Side-chain replacements in a nanobody designed against a cobalamin binding protein

The target is a cobalamin binding protein from Armatimonadota, possibly a single domain of it: MYTYDMMEEMSECTVLSCPAQFSRLSAEAKLFQSLSDATRLAILKALVVRPLRVVDLCALTGRAQPNVSAHLACLRDSGLVIGKPKGRETYYAIAEPEMIAALKATERVVSKVGHRICGCPLLPLLEQ

The starting nanobody, numbered sequentially rather than by an antibody scheme: QVQLVETGGGLVQAGGSLRLSCAASGNIEDLDQMGWYRQAPGKQRELVAAIILTFLIHYADSVQGRFTISRDNAKNAVYLQMNSLTPEDTAVYFCNANKRRSVRTDDYYEYWGQGTQVTVSS

Predicted starting complex, target first:
């Protein structure tokens, strides 16, 4: 019987806790799983352009601050986003430069096959 | 270096429509964000609509459902279709674009057009 704890352990996989090949594959799977949430994806895309505060991200995603803050915490714990203090505020930025390239590359893929992806009834839609 | 030129402004009756165009001197596919701001007399410039990267689109609450931002890569342009206009939409409309300077820095380039007047009469 599989439990939610097994799924959460996969999201916290480290190199030391898995064989090297399985650890890397598990980490890759969790990376894509972390990007599959519409709000987290929108947050990451906004951060490609420039660092932003939580209030800016709320405005751009149309989501409430507790929701955006929870997604930012997930992204920060995953090493994809870093908080940078600036005065009394925190600006969030993409921590890994290669994530910027990856996000842009996924948009090029969607430009080619997006109609097939949107036509799949098992995939969530991110439209307003 | 990117230059932005707006066209399509003018005078229109309340309830009418206008389509603003923004032609870019550089390839708009190289820009990370494009959008429209507006500034009414005596007010601060406010964001109206933006395309972030390719597919993330944001609208100000005041224009949601009435305005549509789009881009046409073949014409190297971004558009703002404005429907159901009211006198409160009267402003100078500015095309804007942003481009991240490098993946290794958080700095960015910011470009602005000269603006086009939209006037909506009662």
């Amino acid at each position: 019987m599989y439990t939610y704890d097994m799924m959460e352990e996969m999201s916290e996989c480290t190199v030391l806790s898995c064989p090297a090949q399985f650890s890397r594959l598990s980490a890759e799977a969790k990376l894509f799983q972390s990007l599959s949430d519409a709000t987290r994806l929108a947050i990451l895309k906004a951060l490609v352009v420039r660092p932003l505060r939580v209030v800016d991200l709320c405005a751009l995603t149309g989501r409430a601050q507790p929701n955006v803050s929870a997604h930012l915490a997930c992204l920060r714990d995953s090493g994809l986003v870093i908080g940078k203090p600036k005065g009394r505020e925190t600006y969030y930025a993409i921590a890994e430069p290669e994530m910027i390239a990856a996000l842009k590359a996924t948009e090029r893929v969607v430009s080619k096959v997006g109609h097939r992806i949107c036509g799949c009834p098992l995939l969530p839609l991110l439209e307003q | 270096q990117v230059q932005l030129v707006e066209t399509g402004g003018g005078l229109v009756q309340a309830g009418g429509s206008l389509r603003l165009s923004c032609a870019a001197s550089g390839n708009i596919e190289d820009l990370d964000q494009m959008g429209w701001y507006r500034q009414a007399p005596g007010k601060q410039r406010e964001l109206v609509a933006a395309i972030i990267l390719t597919f993330l689109i944001h609208y100000a609450d005041s224009v949601q459902g009435r305005f549509t931002i789009s881009r046409d890569n073949a014409k190297n342009a971004v558009y703002l279709q404005m429907n159901s206009l009211t006198p409160e939409d009267t402003a100078v409309y500015f095309c804007n674009a942003n481009k991240r300077r490098s993946v290794r820095t958080d700095d960015y380039y910011e470009y602005w057009g000269q603006g086009t007047q939209v006037t909506v009469s009662s």

Every structure and outcome here is a computer prediction, with nothing measured in a lab.

Q: The nanobody's Thr54, in CDR2, hydrogen bonds to the target's Glu107 through both backbone and side chain. What does T54R do?

A: The design is inferior by the score. Arg54 forms a salt bridge with Glu107 and reaches the target's Ser111, but both original hydrogen bonds disappear. The charge pair apparently cannot make up for them, and the starting sequence remains the working design.

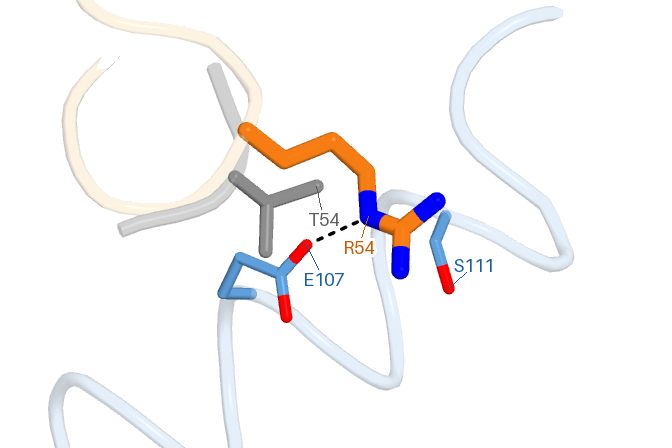
T54R near the target's Glu107 and Ser111, with the old side chain gray, the new one orange and target residues blue. Here and below, any dashes link polar atoms that lie close in one sampled model; only those that persist from model to model count as bonds in the text.

Q: Tyr108, in the nanobody's CDR3, lies against the target's Arg50. How does Y108R fare?

A: By the score it is far inferior, and the complex can no longer be placed reliably. An aromatic ring makes a good partner for arginine, whereas a second positive charge probably repels it.

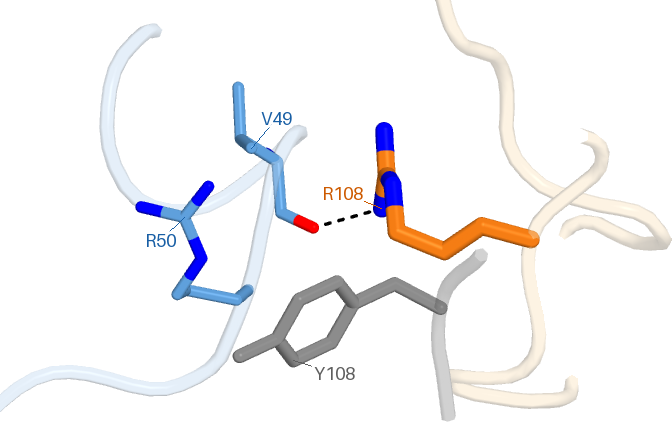
Y108R with the target's Val49 and Arg50.

Q: In CDR1, the nanobody's Asp32 touches the target's Val49 and forms a salt bridge with its Lys104. What happens with D32S?

A: This design is inferior by the score. Ser32 still meets Val49, but the salt bridge goes, as does the contact between the nanobody's Val103 and the target's Pro97. Leaving Lys104 without its acidic partner is the likely cost.

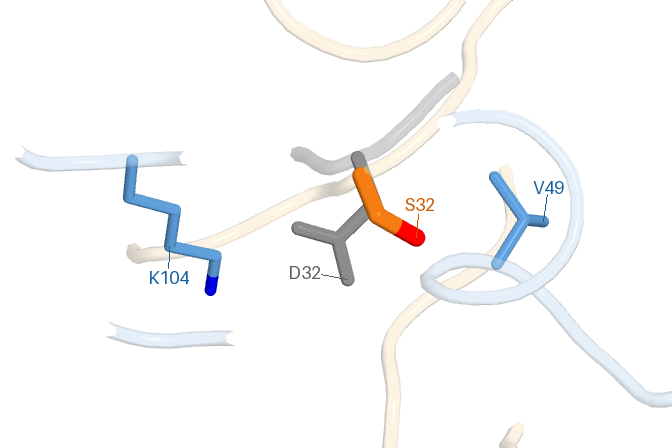
D32S beside the target's Val49 and Lys104.

Q: The nanobody's Leu53 rests on the target's Lys45, Val48 and Glu107. Its Arg100, in CDR3, hydrogen bonds to the backbone of target residues Leu47 and Val48 and touches Ile100. What comes of L53Q with R100Y?

A: The pair is far inferior by the score and yields no trustworthy binding arrangement. Glutamine is more polar than leucine, and tyrosine cannot reproduce arginine's set of hydrogen bond donors, so either could be responsible.

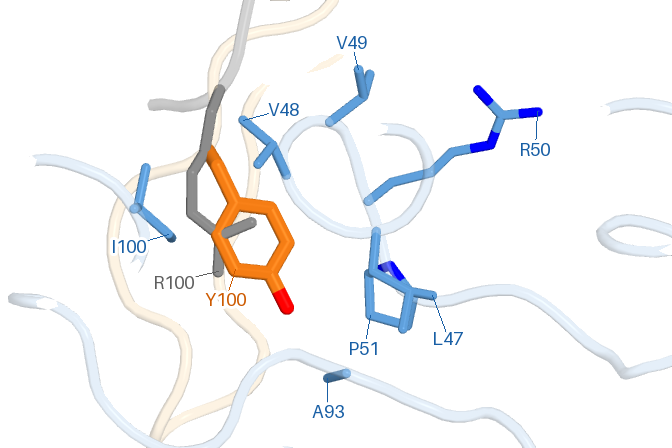
R100Y among target residues including Leu47, Val48 and Ile100.

Q: Next to Leu53 and its contacts with the target's Lys45, Val48 and Glu107, the nanobody's Phe55 covers Glu107 and Val110. How do L53Y and F55L work together?

A: The result is inferior by the score. Leu55 keeps the same partners, while Tyr53 trades Lys45 for the target's Lys104. Among other shifts, the nanobody's Thr54 loses its backbone bond to Glu107 and its Ile52 leaves the target's Leu60. The changed shapes may unsettle CDR2 as a whole.

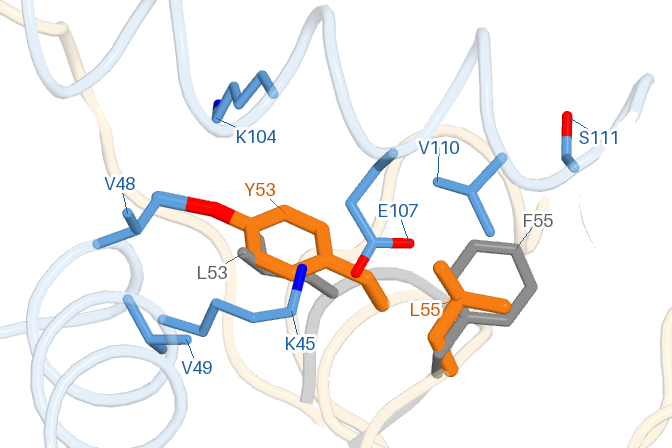
L53Y and F55L with the target's Lys45, Val48, Lys104, Glu107 and Val110.

Q: What if F55L, at the ring covering the target's Glu107 and Val110, is combined with R100T, at the arginine bonded to the backbone of the target's Leu47 and Val48?

A: The design is far inferior by the score, with its position on the target left uncertain. Threonine is probably too short to reach that backbone. F55L did less harm alongside L53Y, which casts suspicion on R100T without isolating it.

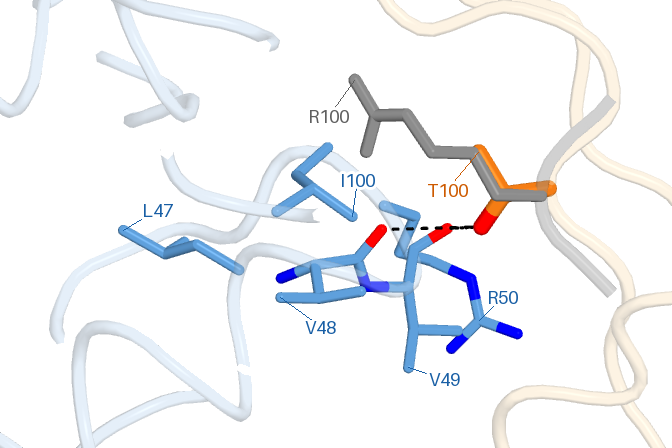
R100T near the target's Leu47, Val48 and Ile100.

Q: The nanobody's Thr54 hydrogen bonds to the target's Glu107, and its CDR3 residue Asp106 touches the target's Pro51 and pairs with Lys84. What follows from T54H plus D106Y?

A: By the score this combination is far inferior, and no dependable complex emerges. Tyrosine removes the charge facing Lys84, and histidine may fit poorly beside Glu107. Their effects cannot be separated.

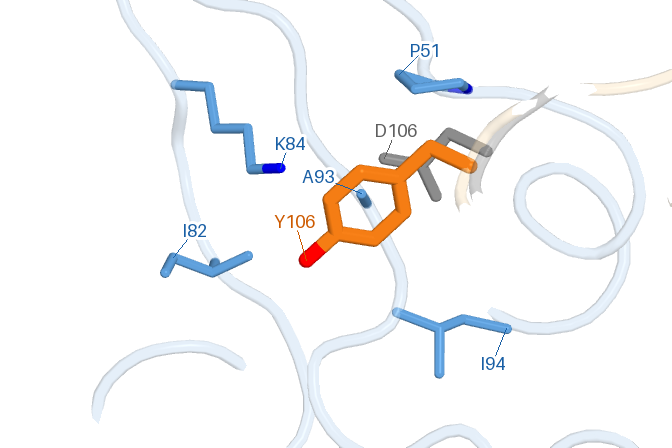
D106Y with the target's Pro51, Lys84 and nearby residues.

Q: Asn98, in the nanobody's CDR3, only grazes the target's Val49 and Arg50. What is the effect of N98D?

A: It is inferior by the score. Asp98 gains a salt bridge with Arg50, and the nanobody's Leu56 picks up the target's Ala46. However, the nanobody's Arg100 loses its bond to the target's Leu47 backbone, which may matter more than either gain.

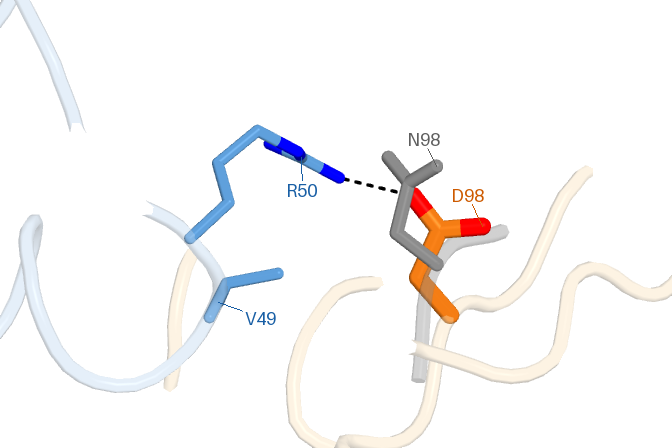
N98D beside the target's Val49 and Arg50.

Q: Thr54 links the nanobody to the target's Glu107, while its Val103, in CDR3, sits against the target's Pro97 and Ile100. How do T54L and V103P fare?

A: Together they are superior by the score, and both enter the working design. Leu54 gives up the side-chain hydrogen bond but keeps the backbone one and still lies against Glu107. Pro103 makes only faint contact with Pro97 and Ile100. The contacts do not explain the gain. Proline may steady the loop, but neither replacement can be credited alone.

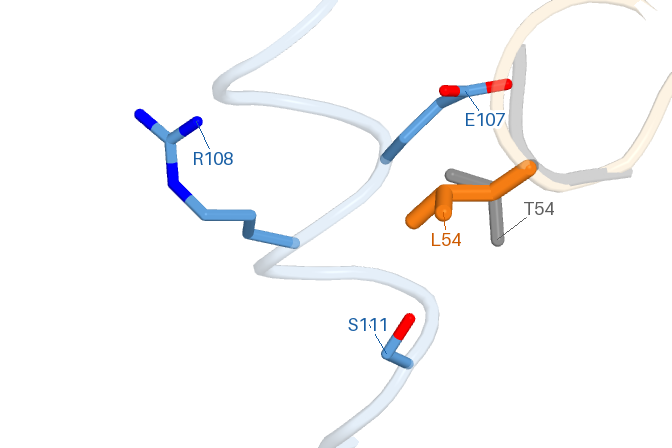
T54L with the target's Glu107, Arg108 and Ser111.

Q: In this working design, the nanobody's Ile52 touches the target's Ala46 and Leu60, and its Leu53 touches Lys45, Val48 and Glu107. What do I52F and L53R do?

A: This design is far inferior by the score. Phe52 adds the target's Val49. Arg53 forms a salt bridge with Glu107, but leaves Lys45 and Val48 and approaches the target's positive Lys104. The nanobody's Gln33 also loses hold of the target's Val49 and Arg50. Crowding and charge repulsion could both contribute.

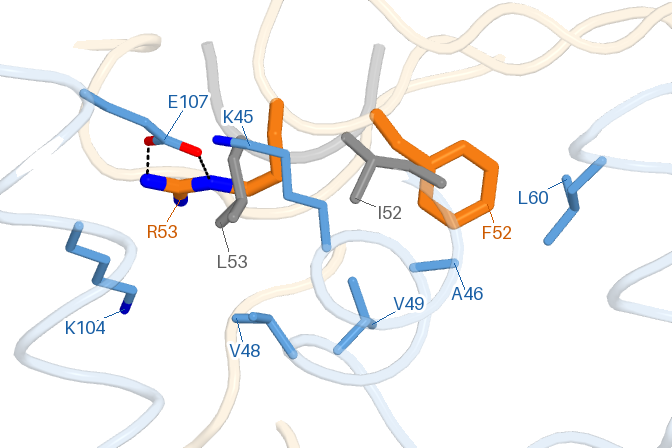
I52F and L53R among the target's Ala46, Val49, Leu60, Lys104 and Glu107.

Q: The nanobody's Asp106 meets the target's Pro51 and forms a salt bridge with its Lys84. How does D106F fare by itself?

A: It is far inferior by the score. Phe106 spreads over the target's Pro51, Ile82, Lys84, Tyr91, Tyr92 and Ala93, and new salt bridges appear elsewhere. Yet the Lys84 bridge is gone, along with hydrogen bonds from the nanobody's Gln33 to Arg50 and from its Arg100 to Leu47. The ring seems to gain surface by disturbing more valuable interactions.

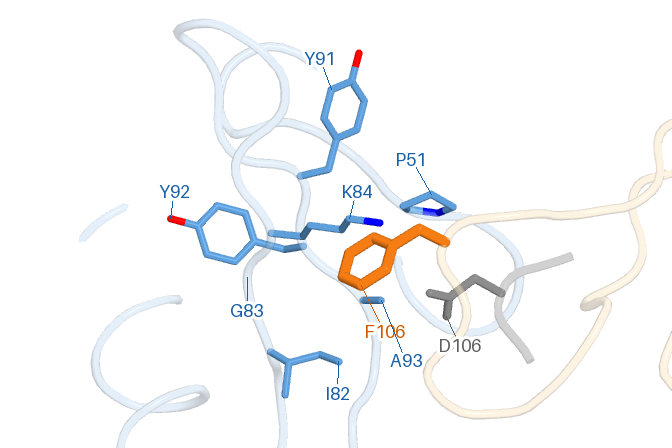
D106F with the target's Pro51, Ile82, Lys84, Tyr91, Tyr92 and Ala93.

Q: The nanobody's Arg100 bonds to the backbone of the target's Leu47 and Val48, and its Tyr108 leans on the target's Arg50. What about R100K with Y108L?

A: The score puts this pair far below the working design. Lys100 touches the target's Ile100 but makes neither backbone bond, and Leu108 just brushes the target's Val49 and Arg50. Keeping a positive charge at one position and a hydrophobic group at the other is apparently not enough, though the blame cannot be divided.

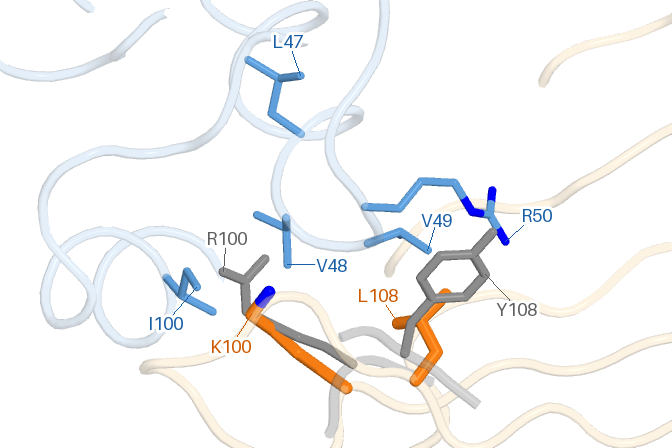
R100K and Y108L near the target's Leu47, Val48, Arg50 and Ile100.

Q: His58, in the nanobody's CDR2, hydrogen bonds to the backbone of the target's Ala59 and touches its Leu60. What does H58V bring?

A: The design is superior by the score, so Val58 is carried forward. The hydrogen bond goes while the Leu60 contact stays. The nanobody's Asp32 and Asn98 settle against the target's Val49, although its Ile52 slips off Leu60. A compact nonpolar side chain may suit the leucine and let the nanobody seat more comfortably.

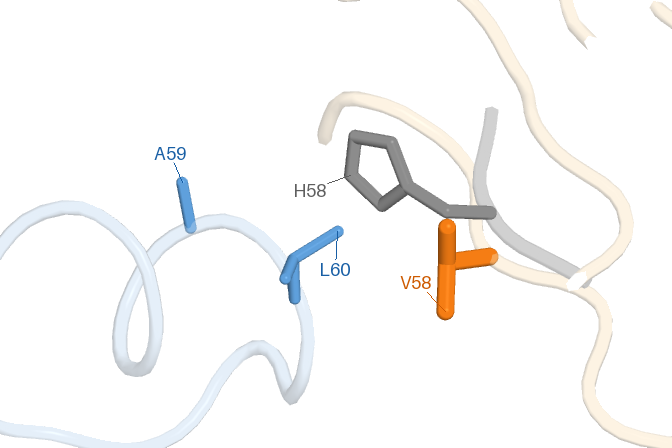
H58V beside the target's Ala59 and Leu60.

Q: The nanobody's Leu56, also in CDR2, rests against the target's Ala42 and Lys45. How does L56I compare?

A: By the score it is far inferior. Ile56 touches the same residues, while the nanobody's Ile52 regains the target's Leu60 and its Asn98 loses Val49. Those shifts hardly explain so large a drop. Isoleucine branches closer to the backbone, which might strain the loop.

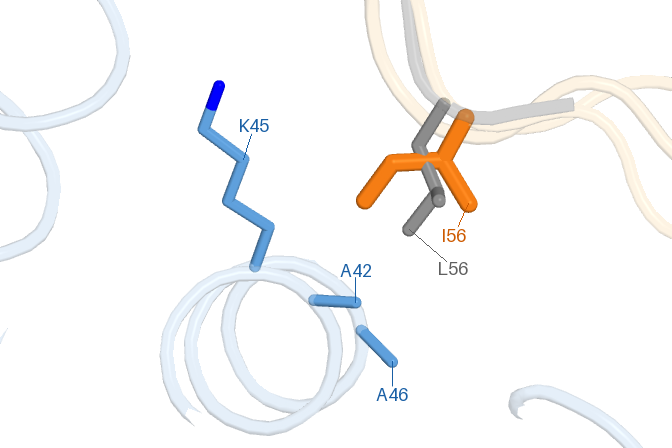
L56I with the target's Ala42, Lys45 and Ala46.

Q: The nanobody's Leu54 lies against the target's Glu107 and bonds to it through the backbone. What happens with L54Y?

A: This replacement is far inferior by the score. Tyr54 retains both interactions, so the contacts offer no explanation. With arginine and histidine also appearing in inferior designs, the position may prefer a modest, nonaromatic, uncharged side chain.

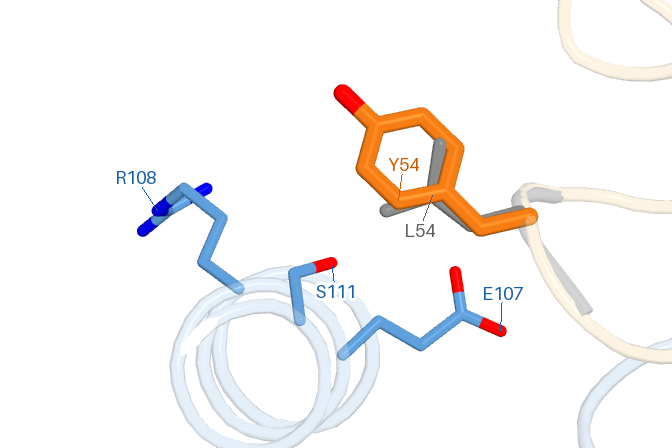
L54Y near the target's Glu107, Arg108 and Ser111.

Q: In the working design, the nanobody's Asn98 sits against the target's Val49. What is the result of N98Y?

A: It is superior by the score and joins the working design. Tyr98 contacts both Val49 and the target's Arg50, and the nanobody's Tyr108 extends to the target's Pro51. The ring probably offers the valine and arginine a broad surface that aspartate could not, enough to outweigh the nanobody's Lys99 moving near the target's like-charged Lys104.

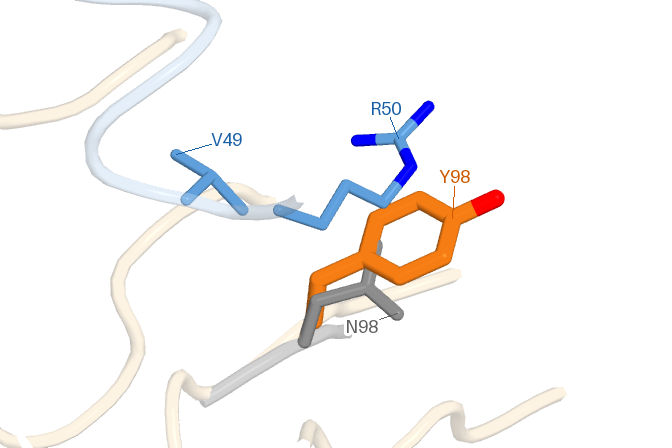
N98Y beside the target's Val49 and Arg50.

Q: With the nanobody's Tyr98 covering the target's Val49 and Arg50, how does Y98R fare?

A: The design is far inferior by the score, and the prediction cannot settle on a complex. As at nanobody position 108, removing a ring and putting a positive charge beside Arg50 is the likely trouble.

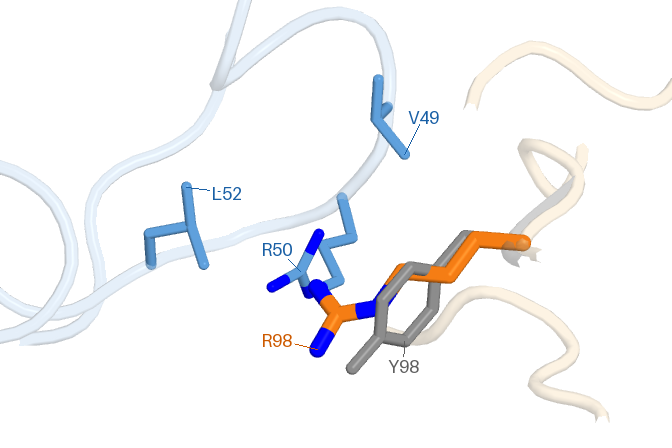
Y98R laid onto the earlier design's pose, with the target's Val49, Arg50 and Leu52.

Q: Gln33, in the nanobody's CDR1, touches the target's Val49 and hydrogen bonds to its Arg50. What does Q33N do?

A: By the score, it is far inferior. Asn33 keeps Val49 but loses the Arg50 bond, and the nanobody's Asp32 comes away from Val49. The same amide on a side chain one carbon shorter probably cannot reach, so Gln33 stays.

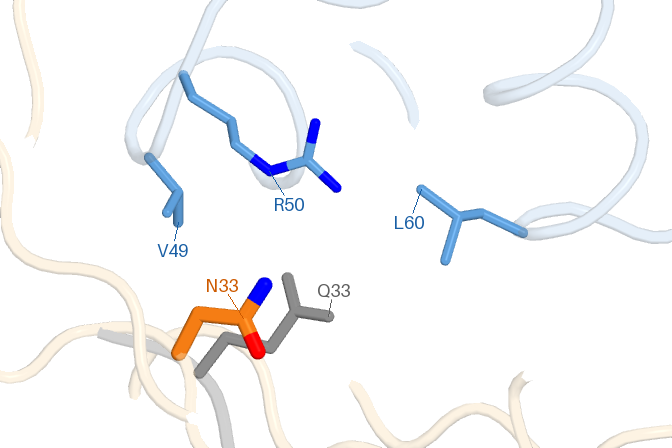
Q33N with the target's Val49, Arg50 and Leu60.

The best design overall carries T54L, H58V, N98Y and V103P. It is far superior to the start by the score, and its interface is predicted with confidence.

Its sequence: QVQLVETGGGLVQAGGSLRLSCAASGNIEDLDQMGWYRQAPGKQRELVAAIILLFLIVYADSVQGRFTISRDNAKNAVYLQMNSLTPEDTAVYFCNAYKRRSPRTDDYYEYWGQGTQVTVSS

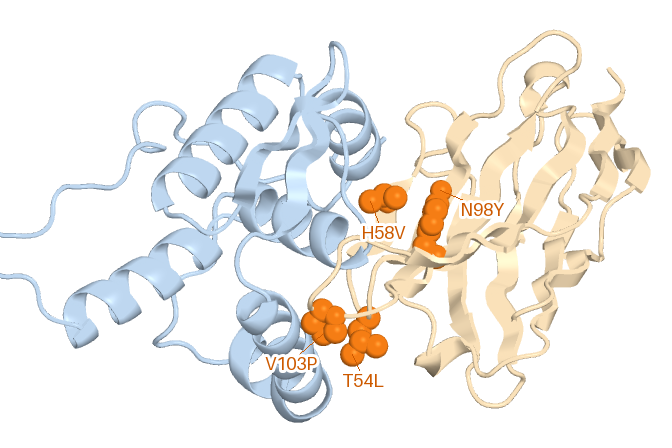
The whole final complex, with the target pale blue, the nanobody pale orange and side chains that differ from the start as orange spheres.

The predictions favor a binder that surrounds the target's Val49 and Arg50, using aromatic rings at nanobody positions 98 and 108 and a glutamine at 33 long enough to hydrogen bond. They also favor acidic nanobody residues at 32 and 106, facing the target's Lys104 and Lys84. The nanobody's Arg100 looks worth keeping for its bonds to the target's Leu47 and Val48 backbone, though it was only ever replaced together with another residue.

In CDR2, the favored surface is hydrophobic and particular about shape. Ile52 and Val58 meet the target's Leu60, Leu53 and Leu56 lie along the helix bearing its Ala42, Lys45 and Val48, and Leu54 and Phe55 lie against its Glu107 with backbone hydrogen bonds. Leu54 arrived together with Pro103, so the evidence supports those two as a pair.

The predictions argue against positive charges beside the target's Arg50, large rings at nanobody positions 54 and 106, and seemingly mild swaps of length or branching at 33 and 56. Against this target, a new salt bridge or a wider contact patch tends not to pay when it comes at the expense of the hydrogen bonds already in place.